# Fitting a minibinder to a fungal prefoldin subunit

The starting design was a 65-residue minibinder with three strands and a helix, and the calculation could not place it on its target with any confidence. That target was prefoldin subunit 6 from Basidiomycota. All structures and outcomes here were computed, and none was measured at the bench.

Target sequence: MDMASAQKKLATLSNDYQTLQAELQKQVEIRQRLDAQLSENDQVKKEFAKLKPENQVYKLIGPALVKQDQAEAKANVEKRIEFINNEVTRVEDKLKELSKKMEAKRNEIVELQTKAQAQLGPQAGGGQPGPAPTAVST

Starting binder: MKLIERINVWIAETPDGKYVLLLRVTYEDEDGEEKPEYFVFVFSDEEDVEEMIEIAKEAIRRRRR

The two are predicted to dock like this:
Amino acid sequence: MDMASAQKKLATLSNDYQTLQAELQKQVEIRQRLDAQLSENDQVKKEFAKLKPENQVYKLIGPALVKQDQAEAKANVEKRIEFINNEVTRVEDKLKELSKKMEAKRNEIVELQTKAQAQLGPQAGGGQPGPAPTAVST
Amino acid sequence: MKLIERINVWIAETPDGKYVLLLRVTYEDEDGEEKPEYFVFVFSDEEDVEEMIEIAKEAIRRRRR
């Protein structure tokens, strides 16, 4: 592979890596927003846990205040929290996928850089191959 | 006649683009006892949250009549 071809391939790989990095950052921000949403809805849940039977809960429908059953109000908060937790799981799975793709792309870049360096001639050839990374069992 | 002593506000967003506004309105009745009431509002658009709070306060005031 000549130098112009290697540089073009490196530019493509670097652009792909930047695209993955931007998507990862986007998912991190979504994850942080979900945490805030979970905290906000948990505060509503805690406030509803303080309700006494004589306390009244109302819902606004257009210009009218309509009484809302306490059990229904509590159930709605629980369903919202469950929905948020499901979204957290989906985002965490996406983060794992993106991290794996970024690691693979990074390895491709390093491999190409190593090949490009070797084309300058081995100055330490045959002398000392570095030890293979030794895997620790587990 | 109910006199409003405090209004406490909690706002919670959900991932489907809805907002929940919880108001706790504490009144002092004619005997000087505090009476809390709770109001829950759900809206689904990206409307101005401050405007929604004012609409809710106005609706509560109209109910006192």

Each step made one or more swaps in the binder and was judged against the current lead, initially the starting design.

## 1. T14Q

Thr14, in the binder's first strand, had no contacts that could be assigned. The calculation favored the swap, and Gln14 was carried forward. It hydrogen-bonded to the target's Asn41 and Arg80 and also lay against that arginine. Glutamine's longer side chain probably delivered an amide to helical residues that threonine could not reach.

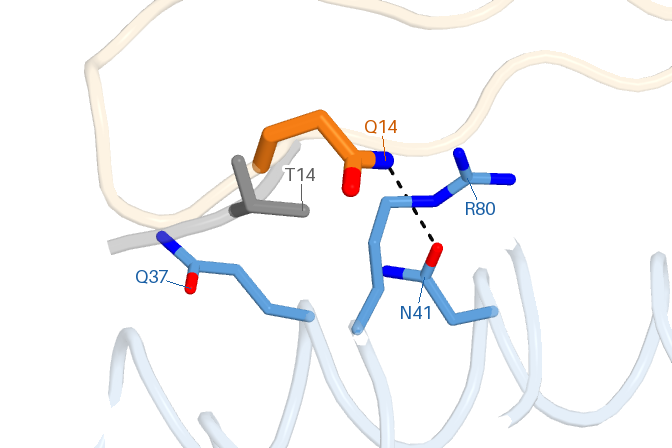
T14Q beside the target's Gln37, Asn41 and Arg80, with the old side chain gray, the new one orange and target residues blue. Each close-up shows one of several predicted models, with close polar atoms joined by dashes; the description keeps to bonds found in a majority of the models.

## 2. Y38V

Tyr38, in the third strand, rested on the target's Leu51, Asn55 and Val57, while its backbone paired with Gln56 and Tyr58 of a target strand. Valine was strongly disfavored, and the binder no longer had a reliable placement. Although valine suits strands, it was presumably too small to cover the patch beneath the ring.

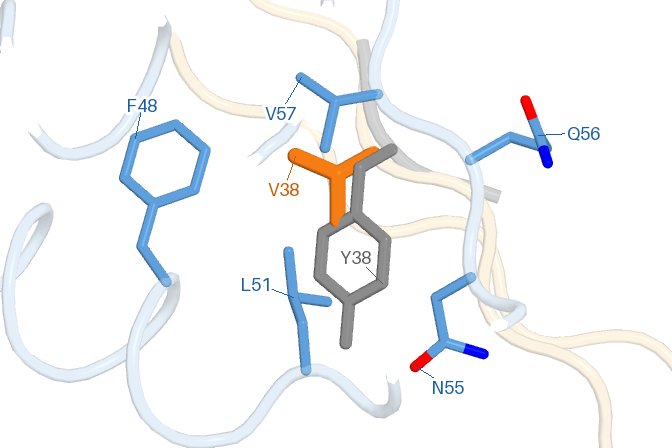
Y38V with the target's Leu51, Asn55, Gln56 and Val57.

## 3. A12L + F39I

Ala12, in the first strand, sat against the target's Glu40 and Asn41; Phe39, in the third, leaned on its Tyr58 and Leu65. The calculation came down heavily against this pair, leaving the docking uncertain. Leucine may have crowded the target helix, or isoleucine may have replaced the ring poorly. The two effects could not be separated.

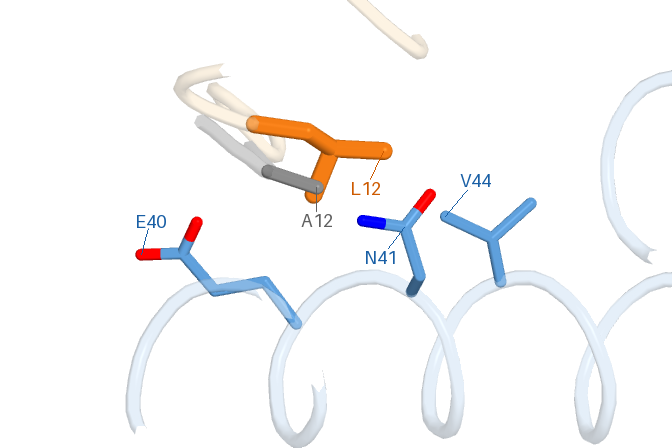
A12L near the target's Glu40, Asn41 and Val44.

## 4. F39Y + V40L

Beside Phe39 and its contacts with the target's Tyr58 and Leu65, the binder's Val40 touched target Phe48 and made a backbone hydrogen bond with Tyr58. The double swap was disfavored. Both new residues kept the same partners, so the contacts offered no explanation for the setback.

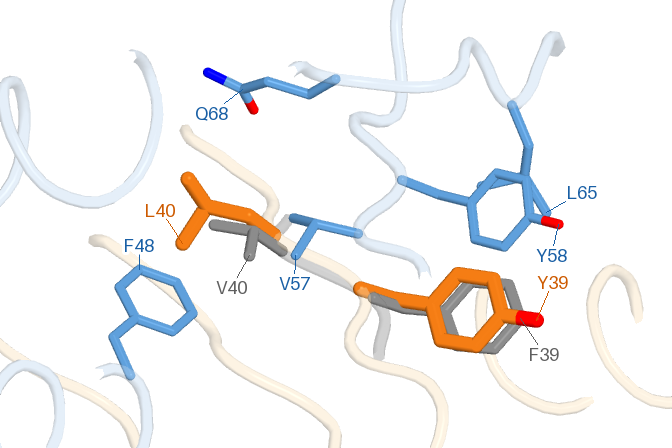
F39Y + V40L with the target's Phe48, Val57, Tyr58 and Leu65.

## 5. L22K + F39Y

Leu22, in the second strand, nestled against the target's Val44, Glu47 and Phe48, and Phe39 still met its Tyr58 and Leu65. This combination was disfavored by a wide margin, and no dependable pose remained. Since Tyr39 had allowed a pose in step 4, suspicion fell on the lysine. Even with a glutamate nearby, a charge would be costly to bury against valine and phenylalanine.

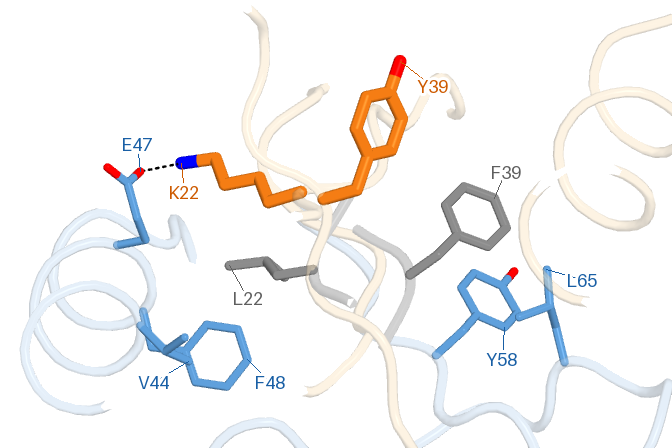
L22K + F39Y with the target's Val44, Glu47, Phe48, Tyr58 and Leu65.

## 6. Q14T + S44D

Gln14 hydrogen-bonded to the target's Asn41 and Arg80, whereas the binder's Ser44, in a loop, had no consistent partner. The calculation strongly disfavored the pair, and the placement became uncertain again. This was the starting design plus an aspartate, so losing the glutamine was the simplest explanation; Asp44 evidently did not compensate.

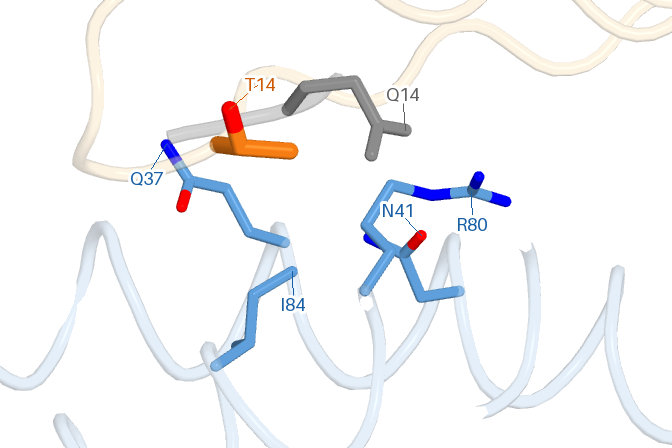
Q14T near the target's Gln37, Asn41, Arg80 and Ile84.

## 7. E37D + F43I

Both positions lay in the third strand, where Glu37 only grazed the target's Gln56 and Tyr58, and Phe43 made no lasting contact. The calculation strongly favored these swaps, and both entered the current lead.

Asp37 settled against the target's Tyr58, Ile43 stayed off the interface, and Gln14 no longer lay against target Arg80. The shorter acid may have fitted better beside the ring, or isoleucine may have steadied the binder's own strand. Neither was tested alone, and these modest contact changes hardly accounted for so large a gain.

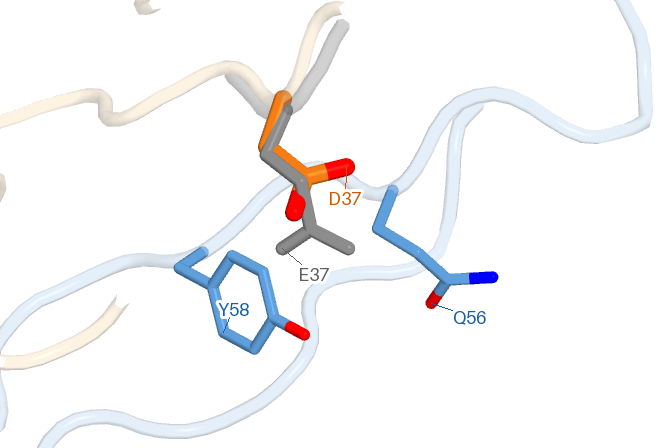
E37D beside the target's Gln56 and Tyr58.

## 8. R63F

Arg63, in the tail after the binder's helix, both hydrogen-bonded to the target's Tyr58 and lay against it. Phenylalanine there was heavily disfavored. It touched the target's Tyr58 and Leu65, but the hydrogen bond was gone, and the binder's Ile55 lost hold of Leu65. The ring apparently traded away a useful polar contact and disturbed the packing nearby.

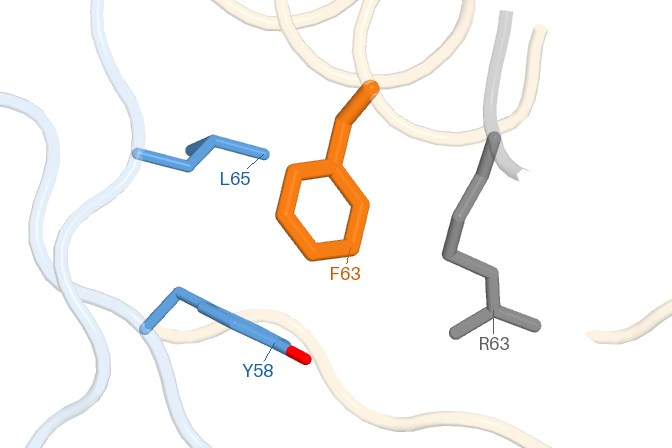
R63F with the target's Tyr58 and Leu65, the earlier binder superimposed on the new pose.

## 9. V40I

Val40 touched the target's Phe48 and paired with the backbone of its Tyr58. The calculation disfavored isoleucine, even though it kept both interactions and also reached target Val57. Together with the leucine in step 4, this suggested that valine already filled the space and that an extra carbon might strain the fit.

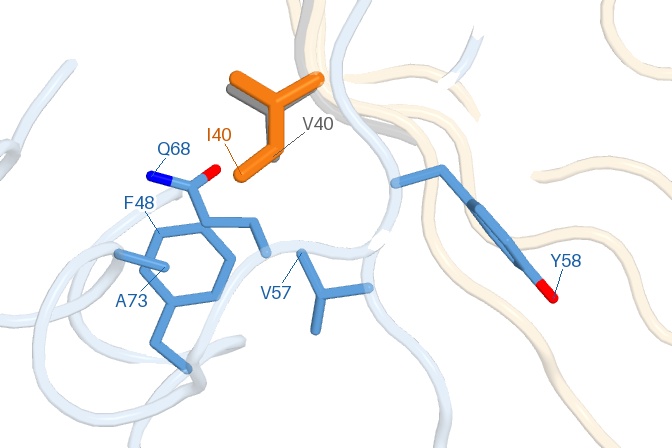
V40I among the target's Phe48, Val57, Tyr58, Gln68 and Ala73.

## 10. F39W

Phe39 lay on the target's Tyr58 and Leu65. Tryptophan proved strongly disfavored, and it merely brushed the target's Gln56 and Tyr58. The damage spread along the binder's strand: Asp37 left target Tyr58, while Tyr38 lost its contact with Asn55 and its backbone bond to Gln56. The indole was probably too bulky and pried the paired strands apart at that end.

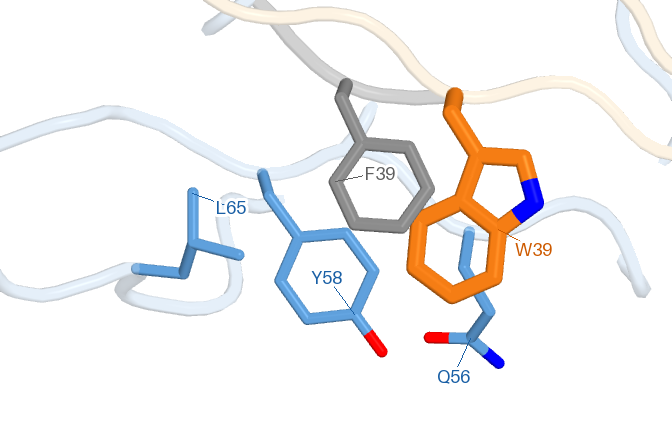
F39W with the target's Gln56, Tyr58 and Leu65.

## 11. Q14N + F41L

Gln14 now hydrogen-bonded to the target's Asn41, and Phe41, in the third strand, covered its Leu60 and Leu65. Together the swaps were strongly disfavored, and the calculation could not settle on a pose. Asparagine may have been too short to keep the bond, as threonine seemed to be, but the loss of the ring could also have contributed.

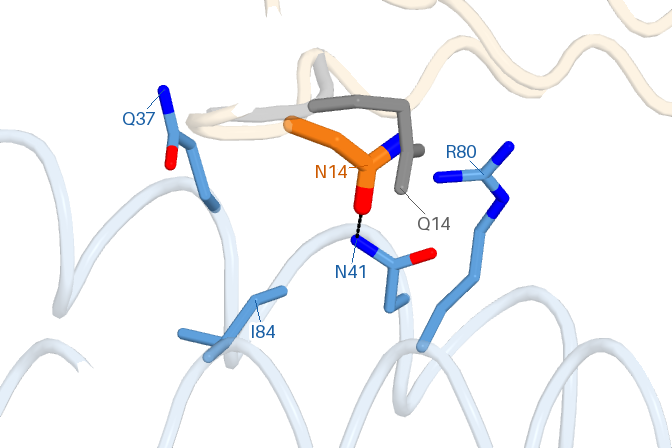
Q14N near the target's Gln37, Asn41, Arg80 and Ile84.

## 12. E13T + F41V

Glu13, in the first strand, formed a salt bridge with the target's Arg33, lay against Gln37, and hydrogen-bonded through backbone to Glu40 and Asn41. Phe41 covered the target's Leu60 and Leu65. The calculation disfavored the pair.

The binder shifted. Thr13 kept the backbone bonds and added a bond to target Glu40, but lost Arg33 and Gln37. Val41 paired with the backbone of the target's Tyr58 and Leu60 without covering either leucine. Elsewhere, the binder's Gln14, Pro15 and Tyr38 picked up target Arg80, Leu34 and Tyr58, respectively, while Tyr38 left Leu51 and Asn55, and Asp37 left Tyr58. The new contacts apparently did not repay the lost charge pairing and hydrophobic cover.

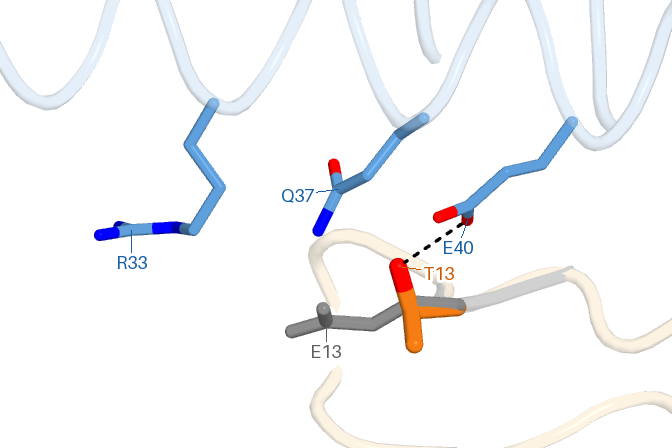
E13T beside the target's Arg33, Gln37 and Glu40.

## 13. A12N + E13N

Ala12 sat against the target's Glu40 and Asn41, next to Glu13 and its salt bridge with target Arg33. The two asparagines were disfavored by a large margin, with no trustworthy placement. Thr13 had kept a pose without that bridge, which hinted at crowding at position 12, as in step 3. Asparagine's weak preference for strands could also have mattered.

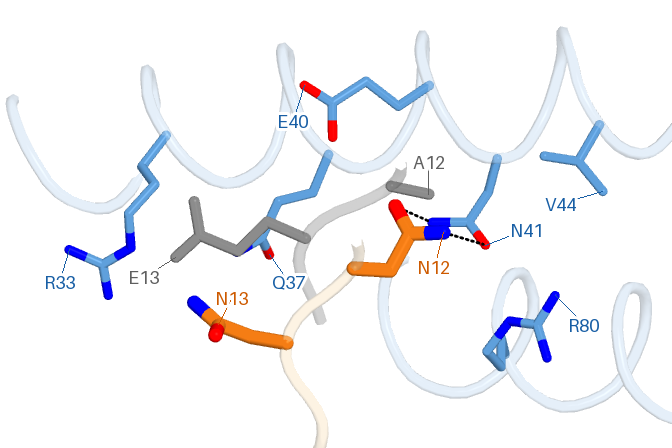
A12N + E13N with the target's Arg33, Gln37, Glu40, Asn41, Val44 and Arg80.

## 14. L22F

Leu22 fitted against the target's Val44, Glu47 and Phe48. The calculation strongly disfavored phenylalanine. The ring touched the same residues, so the contacts did not reveal why. With both lysine and phenylalanine appearing in disfavored designs, this site may have required leucine's shape as well as its hydrophobicity.

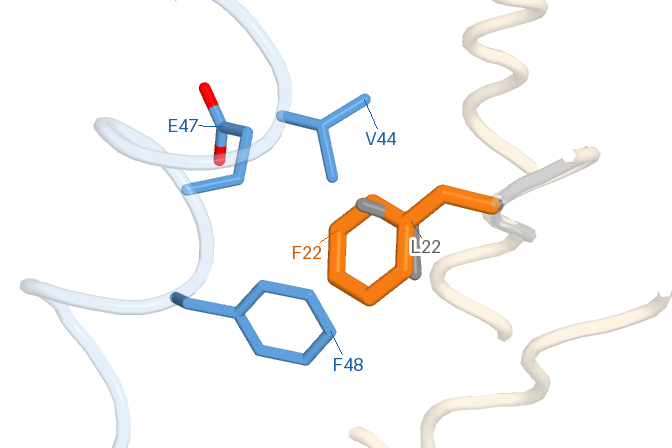
L22F against the target's Val44, Glu47 and Phe48.

## 15. I11L + A59F

Ile11, in the first strand, scarcely reached the target's Glu40, and Ala59, in the binder's helix, only skimmed target Leu65. This pair was favored, and both swaps joined the current lead. Leu11 remained marginal, while Phe59 spread over the target's Tyr58 and Leu65. Filling a gap over that hydrophobic surface was a plausible source of the gain, though neither swap was tried alone.

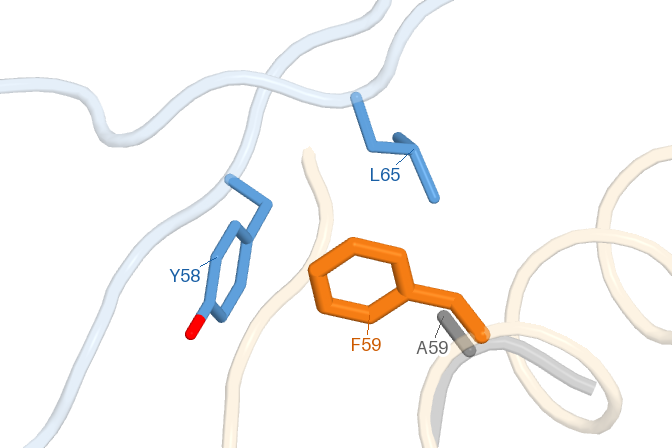
A59F beside the target's Tyr58 and Leu65.

## 16. I55N

Ile55, a helical turn from Phe59, rested on the target's Leu65. Asparagine was heavily disfavored by the calculation and found no stable partner. The binder's third strand suffered too, with Asp37 leaving target Tyr58 and Tyr38 leaving Asn55 and Val57. Isoleucine had probably helped seat both helix and strand, a job poorly suited to a small polar residue.

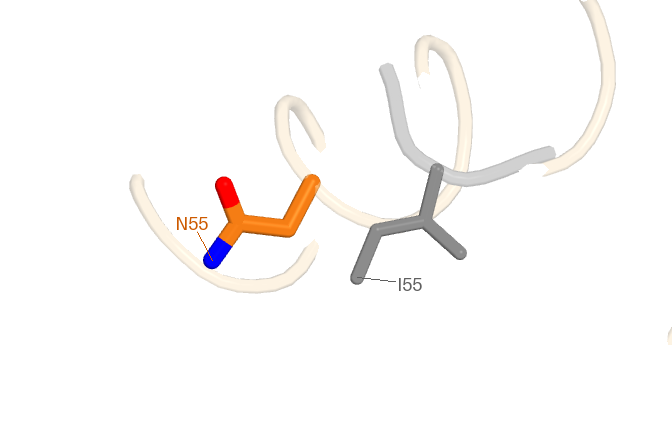
I55N, with the earlier binder superimposed on the new pose and no target residue near enough to draw.

## 17. V20F + I53K

Val20, in the second strand, touched the target's Arg80, while Ile53, in the helix, had no regular contact. The calculation was essentially indifferent, and the current lead stood. Phe20 kept Arg80 and added target Val44; Lys53 stayed clear. The binder's Trp10 and Val40 gained target Gln43 and Lys59, but Pro15, Leu22 and Val40 lost Gln37, Val44 and Phe48, respectively. Gains and losses seemed to cancel.

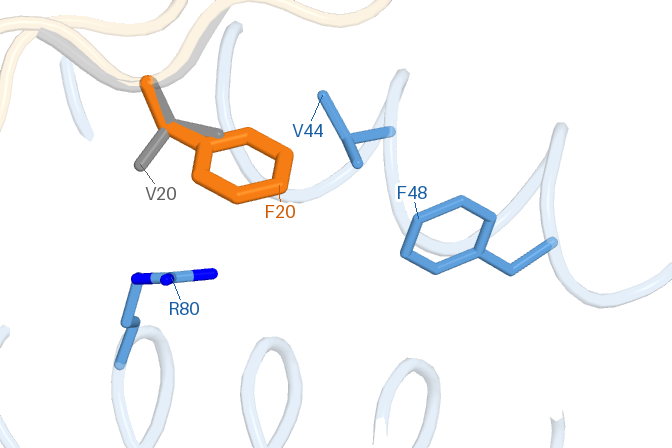
V20F with the target's Val44, Phe48 and Arg80.

## The final design

The best design came from step 15 and carried I11L + T14Q + E37D + F43I + A59F. The calculation strongly favored it over the start and predicted its interface with confidence.

Final binder: MKLIERINVWLAEQPDGKYVLLLRVTYEDEDGEEKPDYFVFVISDEEDVEEMIEIAKEFIRRRRR

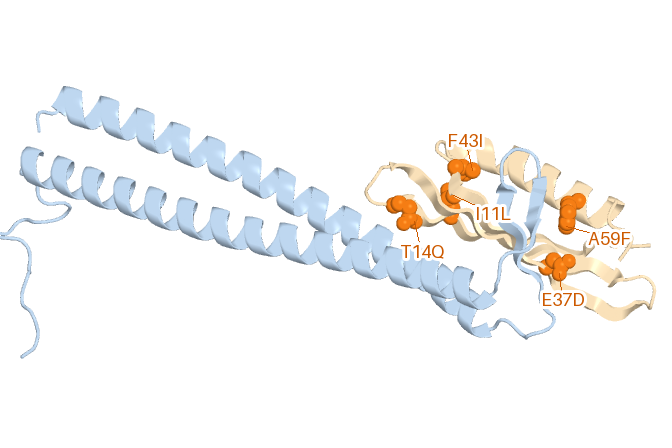
The final complex, with the target pale blue, the binder pale orange and side chains that differ from the start as orange spheres.

## What this target wants from a binder

The predictions favored a binder strand paired with the target's strand at Gln56 and Tyr58, carrying closely sized side chains: Tyr38 over the target's Leu51 and Val57, Phe39 on Tyr58 and Leu65, Val40 against Phe48, and Phe41 over Leu60 and Leu65. The binder's Ile55 and Phe59 added hydrophobic cover on target Leu65, while Asp37 lay against target Tyr58 and Arg63 hydrogen-bonded to it.

Along the target's helices, the favored designs had a small Ala12, an acidic Glu13 facing target Arg33, the long amide of Gln14 reaching target Asn41, and Leu22 against target Val44 and Phe48. The evidence for positions 12, 13 and 41 came only from paired swaps. The binder's Trp10 and Arg24 met target Glu47, the latter through a salt bridge, and Pro15 rested on target Gln37, Phe83 and Ile84, but these were never varied.

The predictions argued against shrinking binder positions 14 and 38, adding bulk at 22, 39 or 40, putting polar residues at 22 or 55, and trading Arg63 for a hydrophobic ring. Extra bulk appeared in a favored design where alanine had hardly reached a hydrophobic surface, and was generally disfavored where a side chain already fitted.